Student: Which residue stands out at this site on the ribonuclease P protein component from Parcubacteria group bacterium ADurb.Bin016? The binder is a nanobody, numbered sequentially along its chain.

Target: MLKKQYHLTKKKDFNRLFKAAETKYYGKLIGVRVVTNGLNYNRFGFIVSRRYCRLATERNLIKRRLASIVKENLCKMVKGYDIVIVVIAPYSLLKFDDLQQELIKAWKKLKLIV

Starting nanobody: QVQLQESGGGLVQAGGSLRLSCAASGGTEDLYIFAWFRQAPGKAREFAAGIFTIFNITDYEDSVKGRFTISRDNAKNTMYLQMNSLKPEDTAVYYCAAGDWTGSDDFSKRSLYDYWGKGTQVTVSS

Predicted structure:
Amino acid sequence: MLKKQYHLTKKKDFNRLFKAAETKYYGKLIGVRVVTNGLNYNRFGFIVSRRYCRLATERNLIKRRLASIVKENLCKMVKGYDIVIVVIAPYSLLKFDDLQQELIKAWKKLKLIV
Amino acid sequence: QVQLQESGGGLVQAGGSLRLSCAASGGTEDLYIFAWFRQAPGKAREFAAGIFTIFNITDYEDSVKGRFTISRDNAKNTMYLQMNSLKPEDTAVYYCAAGDWTGSDDFSKRSLYDYWGKGTQVTVSS
Repeated sequence: MLKKQYHLTKKKDFNRLFKAAETKYYGKLIGVRVVTNGLNYNRFGFIVSRRYCRLATERNLIKRRLASIVKENLCKMVKGYDIVIVVIAPYSLLKFDDLQQELIKAWKKLKLIV
Repeated sequence: QVQLQESGGGLVQAGGSLRLSCAASGGTEDLYIFAWFRQAPGKAREFAAGIFTIFNITDYEDSVKGRFTISRDNAKNTMYLQMNSLKPEDTAVYYCAAGDWTGSDDFSKRSLYDYWGKGTQVTVSS
């Protein structure tokens, strides 16, 4: 379970990221946007829209999968960033291993993992 | 002070096309979700198409999917709805709407949109 301190929850924090984020990744399954936050830890937001996951249960499951992958990699990540991860593929394509592989690839490209 | 102005509505024969425009002005820099809703005679105002501009994510009501395309020109602060293969049941007043992103997973909800245009009539004759 990803601890609450590692979640983006406030509207102002999402809006700051949306305005300021210059570093981004778009893959087949997910998009990622990143901005510096001035903290000594990272914070994560997850966007899973009804466009890609029609059922609320599907959206919650995918959010939990993404949070689990983040938790497993926290210690390896460069600190001090707010990060939004957005799903851009239909639910049927969002298998755990494929999400994990693409997230690690995205984080390496964004220089968030050494 | 956000203002939205629709244009491009009118009368068209079934099978035809129209392109609606929605020009936005007045403090639009924090508006990230945009939509077209439509209200047919005697019916509730219902979602037709929406866009989350940050990730360019679009969504459509099932009856218009594949025929309608929502897009946005950020430089001109203008949203478009390209409507192809029009049917008489597409006859409605079309409203553009805008809001900031509030974390919602469902862009079809009217409550997400704080700003609304006055609407433009689309009439599709058989």

Tutor: The target's Phe18, a helix residue touched by all three binding loops, in a site otherwise rich in arginine and lysine. Every structure and outcome here is a computer prediction of binding, with nothing measured.

Student: Each candidate is compared with the best so far, the parent sequence. What about D105N+D106P in CDR3? Asp105 pairs with the target's Arg59 and Lys63 and bonds to Arg50's backbone, while Asp106 pairs with Arg50's side chain.

Tutor: It ranks worse, with no reliable pose. Removing two negative charges from this basic patch is probably costly, though proline may also distort the loop.

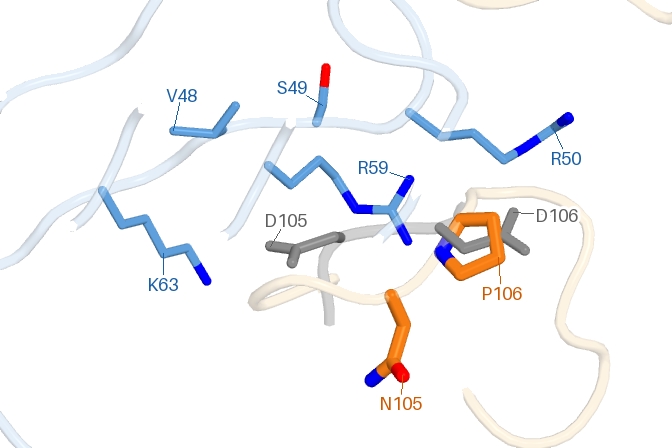
D105N+D106P overlaid on the earlier pose near the target's Arg50, Arg59 and Lys63, with old side chains gray, new ones orange and target residues blue. Each close-up shows one of several predicted models, with close polar atoms joined by dashes; a bond that most other predictions lack is treated as absent in the text.

Student: And F52L? That CDR2 phenylalanine rests against the target's Phe18 and Ile47.

Tutor: The candidate ranks worse and finds no convincing placement. Leucine is hydrophobic too, but may lack the broad face needed to cover both.

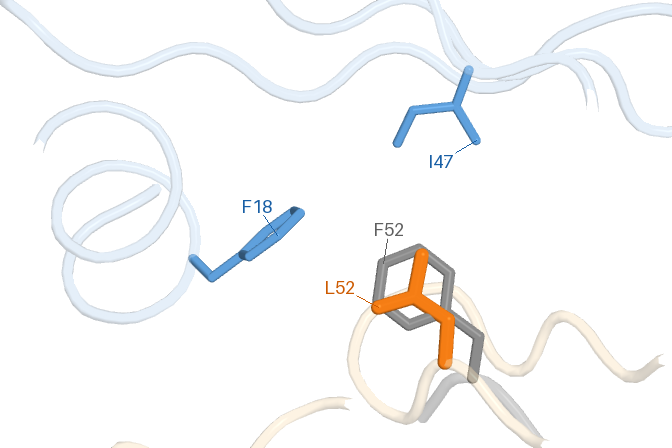
F52L beside the target's Phe18 and Ile47.

Student: D100G+D106P changes the CDR3 aspartates that form salt bridges to the target's Lys11 and Arg50.

Tutor: This ranks worse, and its binding geometry is uncertain. The lost charges may be responsible, or altered loop flexibility; neither swap is isolated.

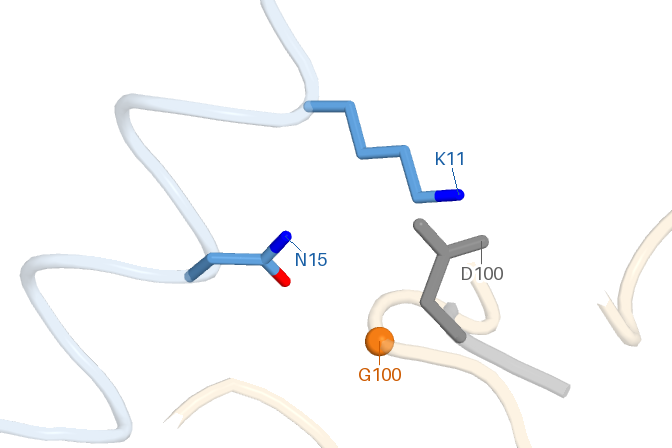
D100G with the target's Lys11 and Asn15.

Student: What does D59Q do? In CDR2, Asp59 bridges the target's Arg50 and Arg54.

Tutor: Glutamine ranks worse, leaving no trustworthy complex. It can hydrogen-bond, but the two arginines presumably favor a negative charge.

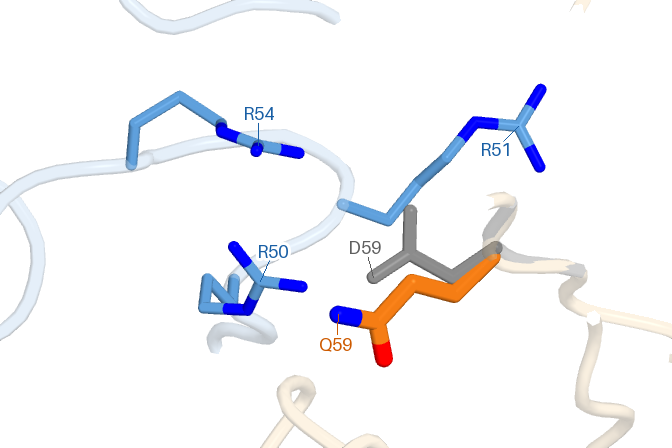
D59Q overlaid on the earlier pose, near the target's Arg50, Arg51 and Arg54.

Student: In CDR1, Tyr32 lies against the target's Asn15 and Phe18. How does Y32K fare?

Tutor: It ranks worse, without a dependable pose. The likely costs are lost aromatic packing and a positive charge near the target's Lys19.

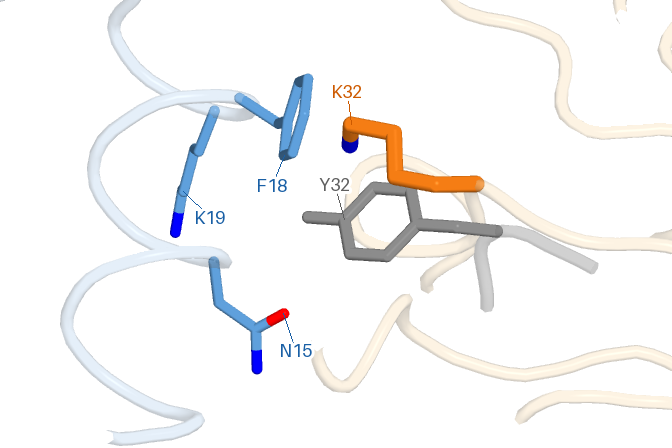
Y32K near the target's Asn15, Phe18 and Lys19.

Student: D30Y+I54F? CDR1's Asp30 pairs with the target's Lys19. CDR2's Ile54 touches the target's Phe18 and Arg33, with a backbone hydrogen bond to the latter.

Tutor: Together they rank worse, and the placement is unresolved. Either ring might crowd the interface, and a salt bridge is given up, so the cause stays open.

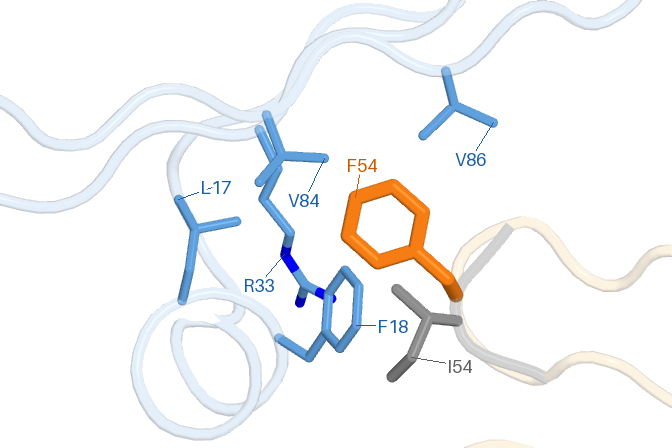
I54F among the target's Leu17, Phe18, Arg33 and Val86.

Student: D105N+D106Y returns to the aspartates facing the target's Arg50, Arg59 and Lys63.

Tutor: That candidate ranks worse, with no credible docking. It contains no new proline, which suggests that lost charge is the problem shared with D105N+D106P.

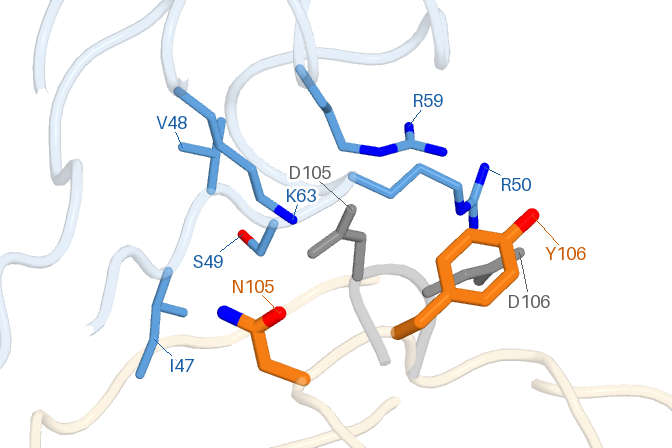
D105N+D106Y overlaid on the earlier pose, near the target's Arg50, Arg59 and Lys63.

Student: How about D30N+W101F? Asp30 has that salt bridge to the target's Lys19, and CDR3's Trp101 sits on the target's Phe14, Phe18 and Ile47.

Tutor: It ranks better and becomes the parent sequence. Phe101 keeps all three partners, Asn30 rests on the target's Asn15, and the binder's Asp105 gains a hydrogen bond to the backbone of the target's Val48. A smaller ring may let CDR3 settle more comfortably, but either swap could account for the gain.

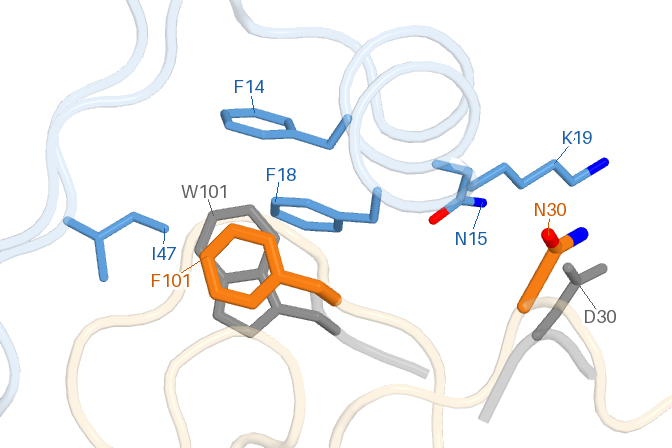
D30N+W101F with the target's Phe14, Asn15, Phe18, Lys19 and Ile47.

Student: Then F55V, where CDR2's phenylalanine covers the target's Tyr26, Gly31, Arg33 and Val86?

Tutor: Valine ranks worse. It only grazes the target's Arg33 and Val86, and seems too short to fill this patch of strand surface.

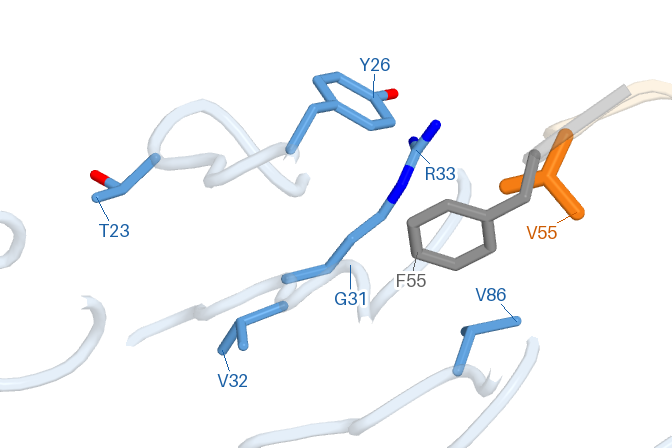
F55V near the target's Tyr26, Gly31, Arg33 and Val86.

Student: Y32D puts an acid where the tyrosine meets the target's Asn15 and Phe18.

Tutor: The result ranks worse, despite new salt bridges from the binder's Asp32 and Asp114 to the target's Lys19 and Lys11, respectively. Meanwhile, the binder's Phe52 loses the target's Ile47, and its Asp59 loses Arg51 and Arg54. With both charges unfavorable at position 32, the ring's packing probably matters most.

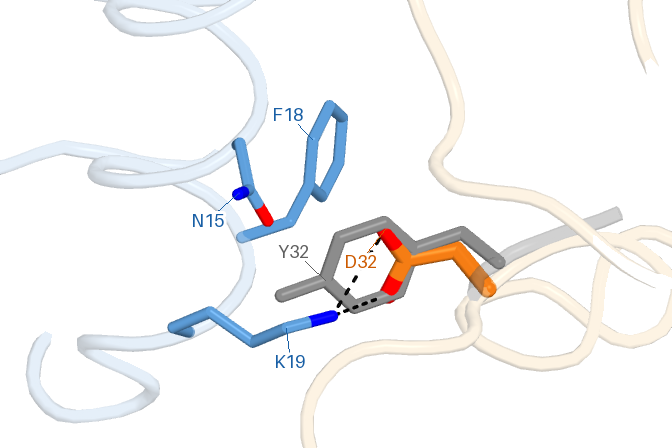
Y32D near the target's Asn15, Phe18 and Lys19.

Student: And I54H? In this parent sequence, Ile54 touches just the target's Phe18.

Tutor: Histidine ranks worse. It keeps that contact and hydrogen-bonds to the target's Arg33, but the binder's Tyr32 and Phe52 lose the target's Asn15 and Ile47, respectively. A ring here may unsettle the neighboring packing.

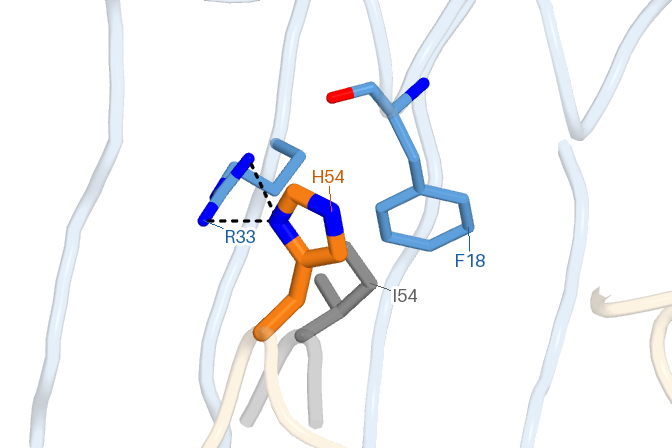
I54H beside the target's Phe18 and Arg33.

Student: What about T58P in CDR2? Thr58 hydrogen-bonds to the target's Arg51 through both backbone and side chain.

Tutor: Proline ranks better and is carried forward. Of those bonds, only the backbone one survives. The binder's Phe55 and Asp100 gain the target's Val32 and Asn15, respectively, while its Asp105 loses the bond to Val48. Proline may stiffen the backbone in a useful shape, though the contacts alone don't explain the gain.

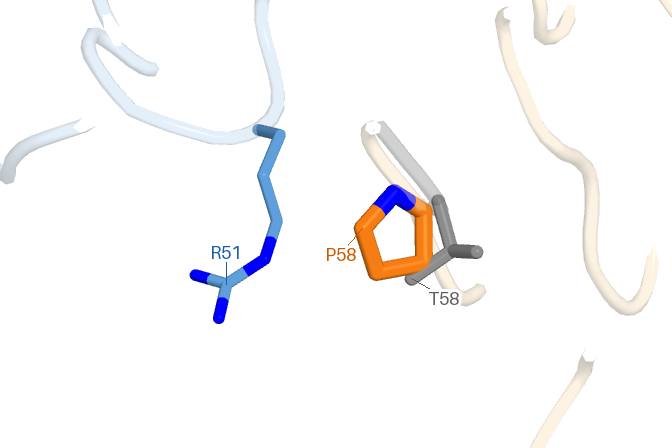
T58P next to the target's Arg51.

Student: D59E lengthens the acid that pairs with the target's Arg50 and Arg54 and leans on Arg51.

Tutor: It ranks far worse. Glu59 holds the target's Arg50 but loses the other two arginines. Taken with D59Q, this suggests that the position needs aspartate's short reach as well as its charge.

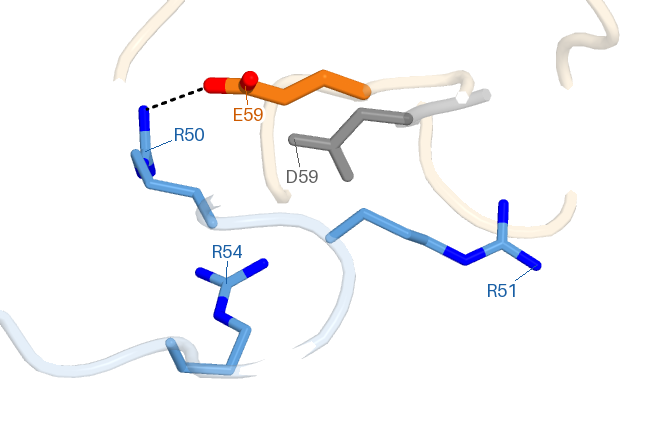
D59E among the target's Arg50, Arg51 and Arg54.

Student: And D100E? Asp100 packs and pairs with the target's Lys11 and hydrogen-bonds to its Asn15.

Tutor: This candidate ranks better, making it the new parent sequence. Glu100 keeps both interactions with the target's Lys11 and drops the bond to Asn15, which the binder's Asn30 now packs against. The longer acid may meet the flexible lysine more easily.

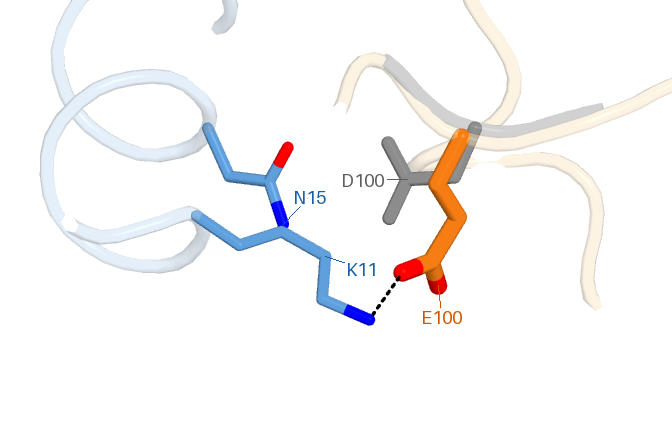
D100E with the target's Lys11 and Asn15.

Student: T102S trims a CDR3 threonine that only brushes the target's Lys11.

Tutor: It ranks about the same, so Thr102 stays. Ser102 packs against that lysine and the binder's Ile54 gains the target's Arg33, but the binder's Asp105 and Asp106 lose packing on the target's Arg59 and Arg50. These shifts may cancel out.

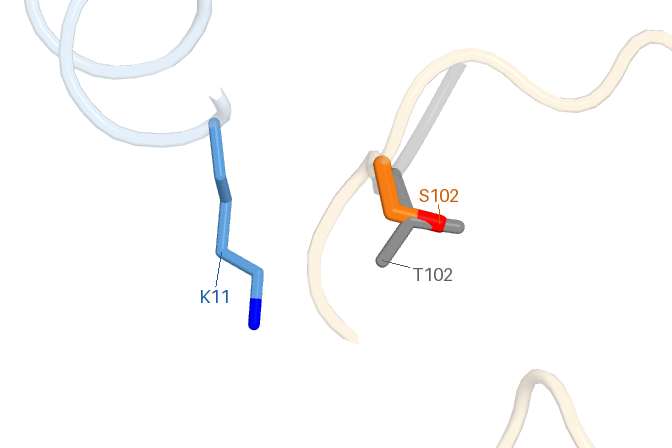
T102S beside the target's Lys11.

Student: What happens with N30D+G103K? Asn30 touches the target's Asn15 and hydrogen-bonds to Lys19, while CDR3's Gly103 has no consistent partner.

Tutor: The pair ranks far worse, with no settled pose. The starting nanobody docks with Asp30, so suspicion falls on the binder's Lys103, which adds positive charge near a basic surface and removes glycine's flexibility. Neither swap appears alone, however.

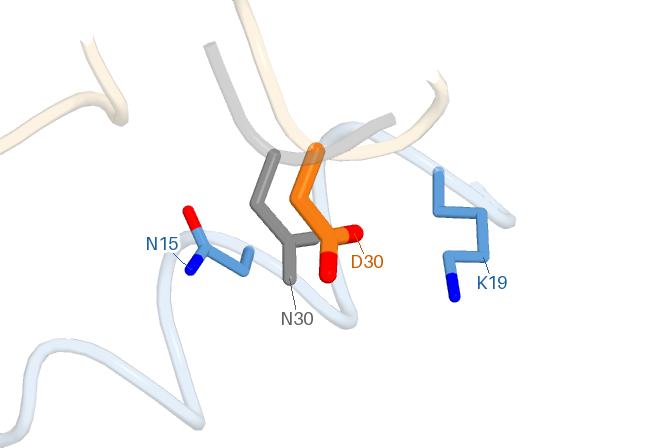
N30D near the target's Asn15 and Lys19.

Student: Which design comes out on top?

Tutor: The one carrying D30N+T58P+D100E+W101F. It ranks far better than the start, with a confidently predicted interface.

Final nanobody: QVQLQESGGGLVQAGGSLRLSCAASGGTENLYIFAWFRQAPGKAREFAAGIFTIFNIPDYEDSVKGRFTISRDNAKNTMYLQMNSLKPEDTAVYYCAAGEFTGSDDFSKRSLYDYWGKGTQVTVSS

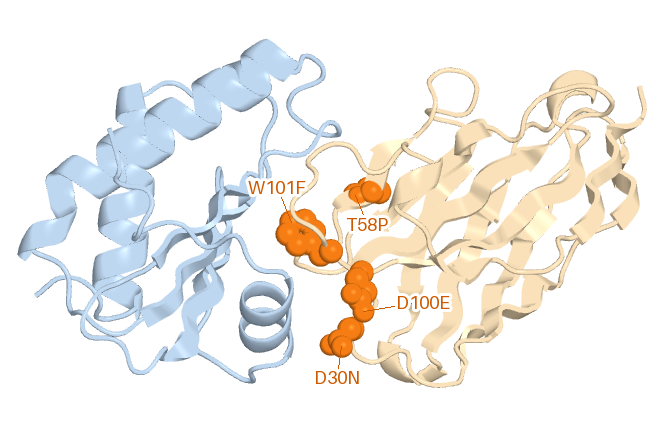
The whole final complex, with the target pale blue, the binder pale orange and side chains that differ from the start as orange spheres.

Student: So what does this target want from a binder?

Tutor: The predictions favor a hydrophobic center with acids around it. On the binder, Tyr32, Phe52, Ile54 and Phe101 gather around the target's Phe18, and Phe55 supplies a large ring for the strand surface near the target's Tyr26 and Val86.

The acids need suitable lengths: a short Asp59 for the target's Arg50 and Arg54, and a longer Glu100 for its Lys11. The binder's Asp105 and Asp106 serve the target's Arg50, Arg59 and Lys63, though their importance is seen only through paired swaps. Proline suits binder position 58, and Asn30 is favored in combination with Phe101.

The predictions argue against neutralizing those acids, shrinking Phe52 or Phe55, charging position 32, putting a ring at 54, and probably adding lysines near the interface. A new salt bridge or hydrogen bond is not expected to help if it costs the surrounding packing.